# Shaping a minibinder against a polyketide cyclase

The binder covers a largely nonpolar surface on a polyketide cyclase from Actinomycetes, made up of a short helix and neighbouring loops and strands.

Target sequence: MIRATARSAAQPELLWRLASDVEHWGDRLPTVDSVRPLDGASHGGPTCAGSRFEVRQPGLPRAVWEVTEWREGRTFTWVSTTPGVRSTATHTVAADGAGSRLELSLEWTGALAWALRLAIGRKAQGMVETEAETFARLAEQA

Starting minibinder, 67 residues: DKFSEEVLKIVFEHGEKLISTARKVKEETGSKDPVELGKLTAREVFGKDNKPAEEVAISLAKDIVKE

Modelled complex:
Amino acid sequence: MIRATARSAAQPELLWRLASDVEHWGDRLPTVDSVRPLDGASHGGPTCAGSRFEVRQPGLPRAVWEVTEWREGRTFTWVSTTPGVRSTATHTVAADGAGSRLELSLEWTGALAWALRLAIGRKAQGMVETEAETFARLAEQA
Amino acid sequence: DKFSEEVLKIVFEHGEKLISTARKVKEETGSKDPVELGKLTAREVFGKDNKPAEEVAISLAKDIVKE
């Protein structure tokens, strides 16, 4: 399992608002080129369990991620399936002292999970760390 | 590093074909040996020896023989 945590001086509500607005990750993260809603989640529809997104990242194939759990202000989990691999990522915001904390996790399961861990495990750890740090800093500047 | 890059490429570009081919080869041969099934599968998809493809196909075959 890959994990990263970043503390922010921002309030949890602001950090959550930035991190959970996945459609705009391409404007916020160096690790994401774009996130495009699928299934008629057109402009303004709230993200919820079942929401699907096309995600494009530098050096990675295009992927479809589906939200499987959404707890507003707290956490969301989404899943992407490729042949032989299920990718599960969780994004959690919590109060931490006078500010907040973003906790990210990524797990690969399935017959070919070993292949992803071998091939991109270090890169994925770095990307998740960059993602957490980037949101924490953006929230402080808002 | 080169092996890992080739494995990743095979998973993303050929994973679906490897799964469908392994199921077909299992039906055609009756194989219950994931090593045998995976080698046959990789050979059919690539037409030649491809060690990274063989490793991927064997891993997939371990689940497919249990179906």

Binder helices 1 and 3 meet the target's Leu112, Trp114, Ala115 and Ala119, and helix 1 also reaches target Pro61 and Pro83. All structures and binding changes here come from computer prediction, not laboratory measurement. Each variant is compared with its parent, the best design so far.

## Helices 1 and 3 around target Leu112

What does V11I do in helix 1?

Result: Predicted binding is unchanged, and the parent stays. Isoleucine keeps valine's contact with target Leu112 and adds Ala115, with no evident benefit.

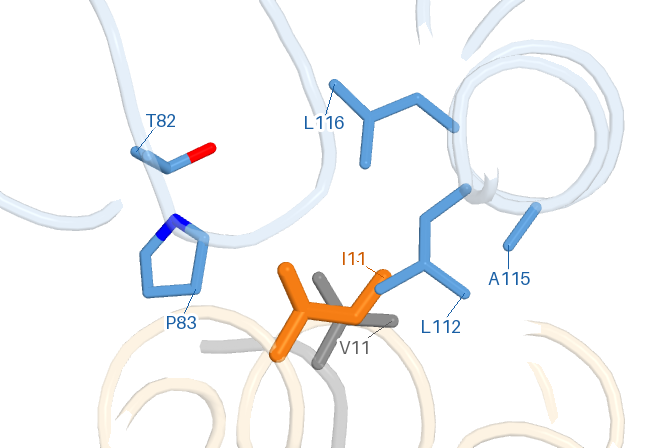
V11I near target Leu112, Ala115 and Leu116, with the old side chain gray, the new one orange and target residues blue. Only one of the repeated predictions is pictured each time, with dashes for its possible hydrogen bonds; the text counts only contacts that most of the models share.

How does V11I/E55F, spanning both helices, fare?

Result: The pair is predicted to be neutral and is not kept. Binder Glu55 only grazes target Trp114, whereas Phe55 lies against Ala115 and Leu118. Helix 1 also gains contacts, but binder Ser59 loses its hydrogen bond to Trp114, perhaps offsetting them.

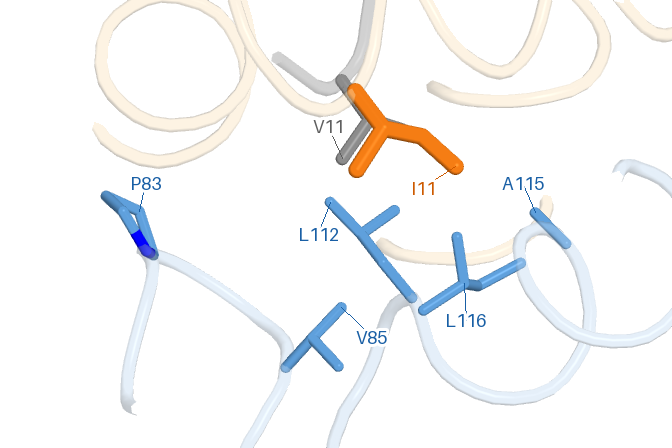
V11I beside target Val85, Leu112, Ala115 and Leu116.

What follows from V7S/I19L/D63N?

Result: Predicted binding is reduced. In the parent, Val7 rests on target Ala115, Ile19 meets target Pro83 and Asp63 brushes target Ala111. The variant cannot be placed reliably, leaving the cause unclear.

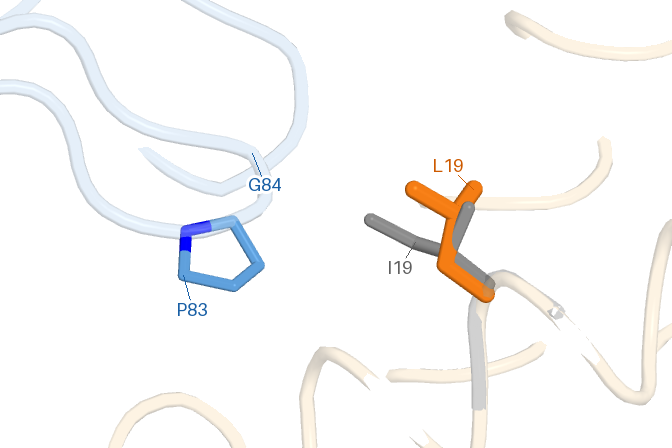
I19L laid onto the parent's pose, near target Pro83 and Gly84.

What about S59V/D63E in helix 3?

Result: This pair is predicted to be damaging, and its position on the target is uncertain. Valine lacks the hydroxyl that lets binder Ser59 hydrogen-bond to target Trp114, a plausible but unisolated cause.

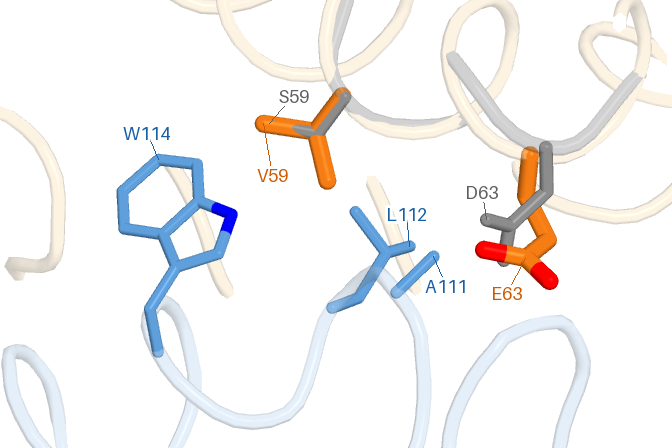
S59V/D63E laid onto the parent's pose, near target Ala111, Leu112 and Trp114.

How does S4I/F12M/S59V compare?

Result: Predicted binding is reduced, with no dependable arrangement. The parent's Ser4, Phe12 and Ser59 contact target Ala119, Pro61 and Trp114, respectively. Suspicion again falls on S59V, although it is never tested alone.

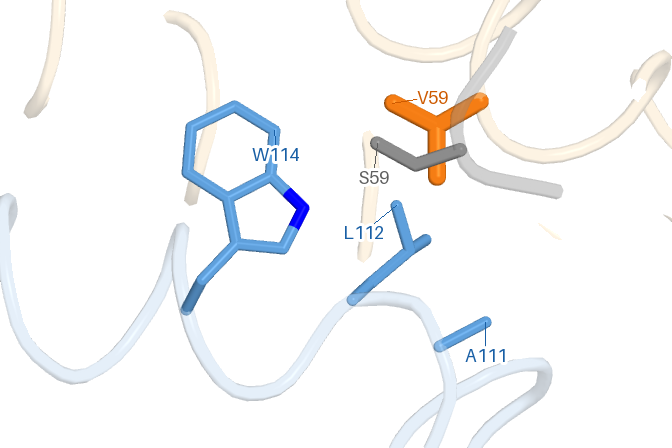
S59V beside target Ala111, Leu112 and Trp114.

What is the effect of F12I/E16Y/L60V?

Result: The combination is predicted to be deleterious. It shrinks the side chains facing target Pro61 and Leu112 and puts a bulky ring where binder Glu16 meets target Pro83. Any of these could upset the fit, but the modelled complex is too uncertain to say which.

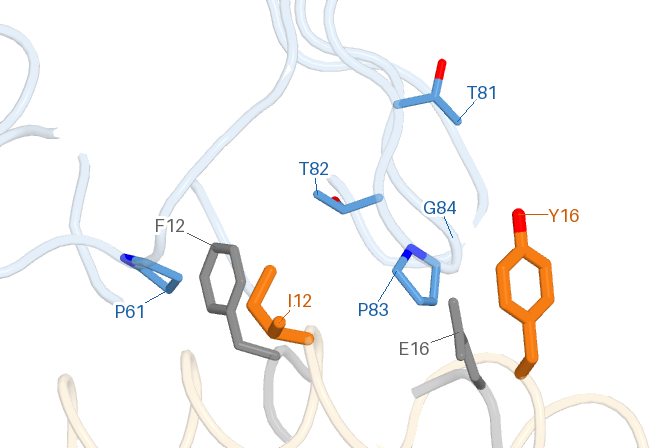
F12I/E16Y near target Pro61, Thr82 and Pro83.

## Along the target helix, from Trp114 to Ala119

What does E55L do alone?

Result: Predicted binding is improved, and this variant becomes the parent. Binder Leu55 settles against target Trp114, which glutamate only skims. A nonpolar side chain probably suits the broad indole ring, provided it reaches it, as the earlier Phe55 does not.

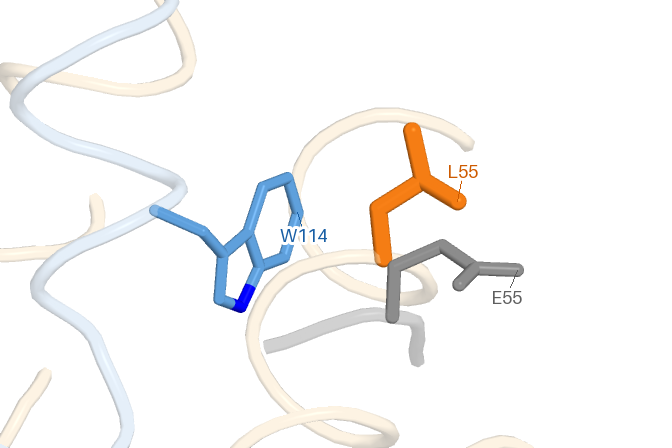
E55L beside target Trp114.

How does the new parent respond to V56D/L60F?

Result: Predicted binding is sharply reduced, and no reliable placement emerges. Both original helix 3 residues touch target Leu112. Burying a charge there, crowding the site with a ring, or both could account for the loss.

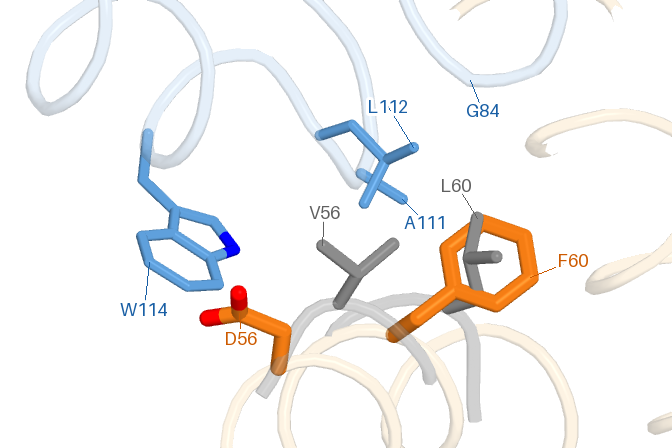
V56D/L60F laid onto the parent's pose, near target Ala111, Leu112 and Trp114.

What happens with S4I by itself?

Result: It is predicted to be tolerated, and the parent stays. At the start of helix 1, Ile4 retains target Ala119 and adds Leu118, while binder Val7 loses touch with target Ala115.

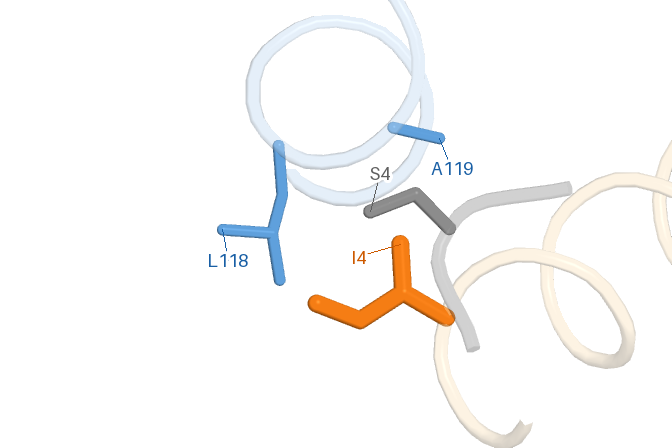
S4I beside target Leu118 and Ala119.

And V7E/P52S?

Result: The pair is predicted to be severely damaging, with no trustworthy bound structure. Binder Val7 sits against target Ala115, a nonpolar spot likely to disfavor glutamate. Binder Pro52 makes no lasting target contact, but replacing it could affect helix 3 itself.

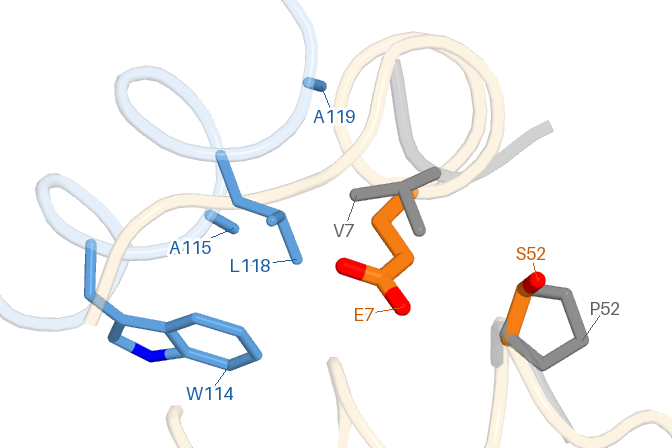
V7E/P52S laid onto the parent's pose, near target Trp114, Ala115 and Ala119.

## The target loops at Pro83 and Leu112

What comes of K17E/L60A?

Result: Predicted binding is greatly improved, and both mutations are carried forward. Binder position 17 has no stable target contact before or after, and Ala60 only brushes target Ala111 and Leu112, whereas leucine presses on Leu112.

Elsewhere, binder Ser4 gains a hydrogen bond to the backbone of target Ala119, and binder Leu8 reaches the target's Leu60 and Pro61. Binder Val7 and Ile19 leave target Ala115 and Pro83, and Ser59 loses its hydrogen bond to target Trp114. The smaller alanine may let the binder reseat, though a contribution from the charge reversal cannot be excluded.

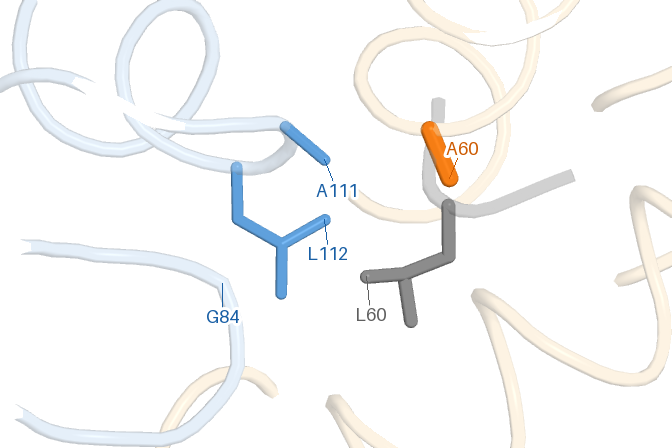
L60A near target Gly84, Ala111 and Leu112.

Where does V11I/L55F/D63E rank?

Result: The trio is predicted to be beneficial and becomes the parent. Binder Ile11 touches target Leu116 as well as Leu112, and Phe55 extends from target Trp114 to Ala115 and Leu118. Binder position 63 stays against target Ala111. Broader nonpolar coverage is a likely reason, but no single mutation can be credited.

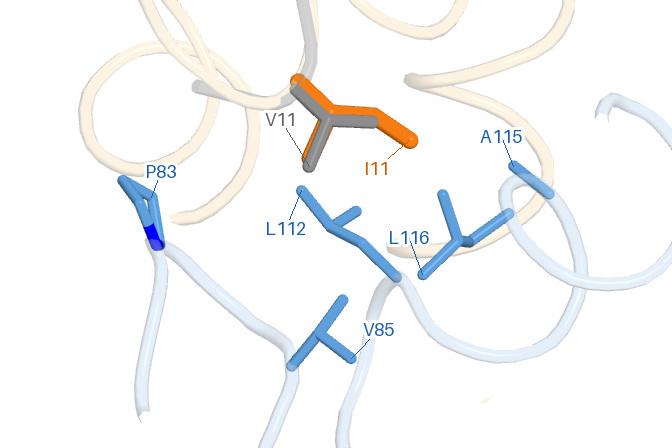
V11I near target Leu112, Ala115 and Leu116.

What does S4I/I19L do at the two ends of helix 1?

Result: Predicted binding is strongly reduced. Binder Ile4 gives up serine's hydrogen bond to target Ala119, and Leu19 hardly reaches target Ala111 and Leu112, where the parent's Ile19 now rests. Other contacts with target Leu112 and Trp114 also disappear. Either mutation may matter, since the earlier, tolerated S4I has no such bond to lose.

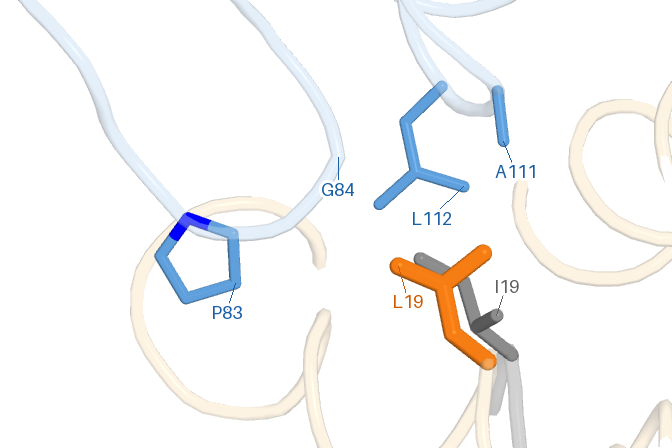
I19L near target Pro83, Gly84, Ala111 and Leu112.

How does I11Y fare?

Result: It is predicted to be neutral, so isoleucine stays. Tyrosine retains target Leu112 and Leu116, reaches Val85, and hydrogen-bonds to Thr82 and the Pro83 backbone. The cost of stripping water from its hydroxyl may cancel these gains.

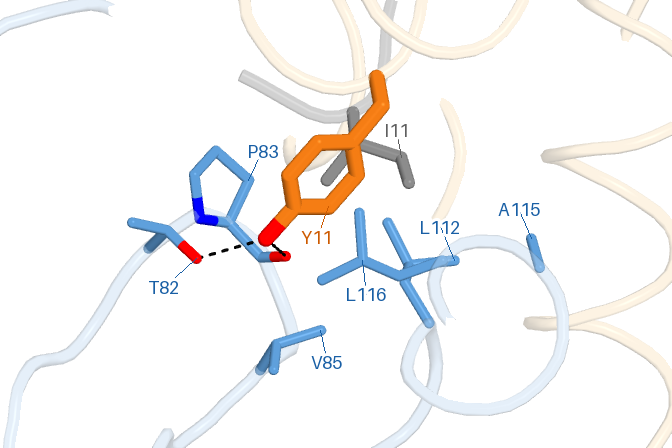
I11Y among target Thr82, Pro83, Val85, Leu112 and Leu116.

## Target Ala111 to Leu118

What is the outcome of F55R/S59E?

Result: These mutations are predicted to be highly deleterious. Binder Arg55 keeps only target Leu118, and Glu59 loses the hydrogen bonds that serine now makes to the backbone of target Ala111 and Ala115. Both positions, along with binder Ile58 and Lys62, lose target Trp114. Long, charged side chains seem ill suited to this close fit.

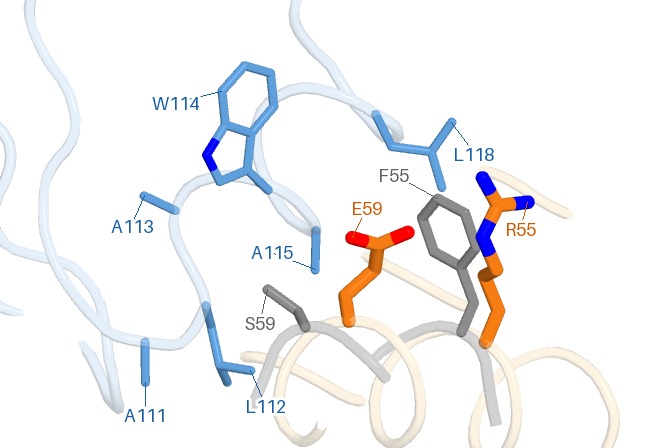
F55R/S59E near target Ala111, Trp114, Ala115 and Leu118.

What does I19T change?

Result: Predicted binding is greatly reduced. Binder Ile19 lies against target Ala111 and Leu112, while the smaller, more polar threonine merely grazes Leu112. This single mutation suggests that nonpolar contact here matters considerably.

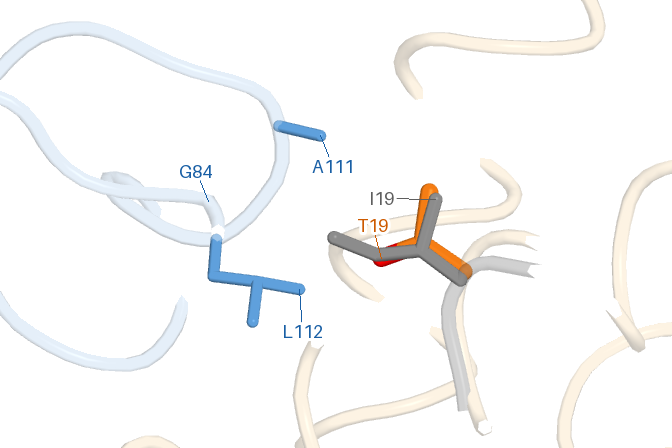
I19T beside target Gly84, Ala111 and Leu112.

How does the isomer swap I11L compare?

Result: It is predicted to be damaging. Leucine keeps target Leu112 and Leu116 and adds Val85, so the contacts do not explain the decline.

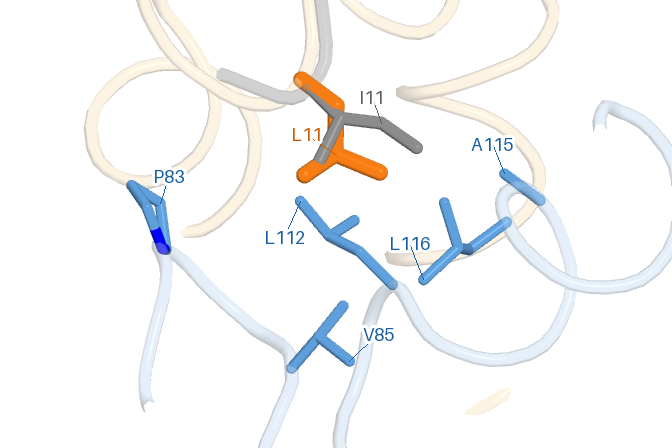
I11L near target Val85, Leu112 and Leu116.

What happens with F55E/S59D/K66N?

Result: Predicted binding is steeply reduced. Binder Glu55 retains only target Leu118, although Asp59 hydrogen-bonds to the backbone of target Trp114 and Ala115. Binder Ile58 and Lys62 lose Trp114, and Ser4 loses its bond to target Ala119. Binder position 66 makes no lasting contact either way, so the two new charges on a nonpolar surface are the likelier cause.

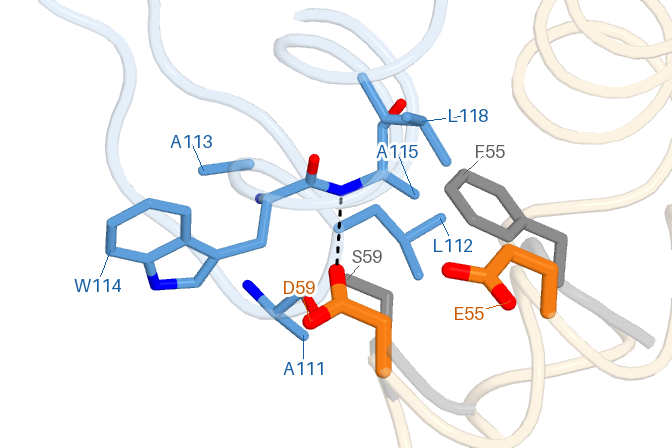
F55E/S59D near target Ala111, Trp114, Ala115 and Leu118.

## The whole interface

The best design combines V11I/K17E/E55F/L60A/D63E relative to the start, and its predicted binding is greatly improved, with a confidently modelled interface.

Final sequence: DKFSEEVLKIIFEHGEELISTARKVKEETGSKDPVELGKLTAREVFGKDNKPAEFVAISAAKEIVKE

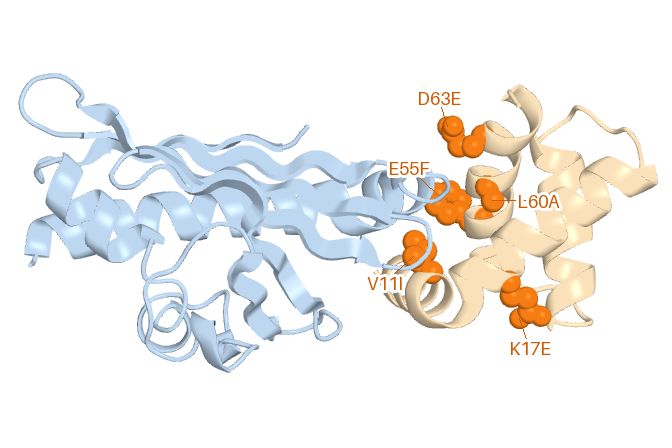
The final complex, with the target pale blue, the binder pale orange and side chains that differ from the start as orange spheres.

The predictions favor nonpolar coverage of target Leu112 and Trp114. On binder helix 1, that means isoleucine at 19 and isoleucine or tyrosine, rather than leucine, at 11, with Leu8 and Phe12 against target Pro61. On helix 3, it means Val56 and a leucine or phenylalanine at 55 that reaches target Trp114, alongside binder Ile58 and Lys62.

Small binder side chains complete the modelled fit: Ser4 and Ser59 hydrogen-bond to the target backbone, and Ala60 is favored in combination with Glu17. The predictions argue against threonine at 19 and, on the evidence of combined mutations only, against charges at 7, 56 or 59 and valine at 59. Position 55 likewise fares best uncharged.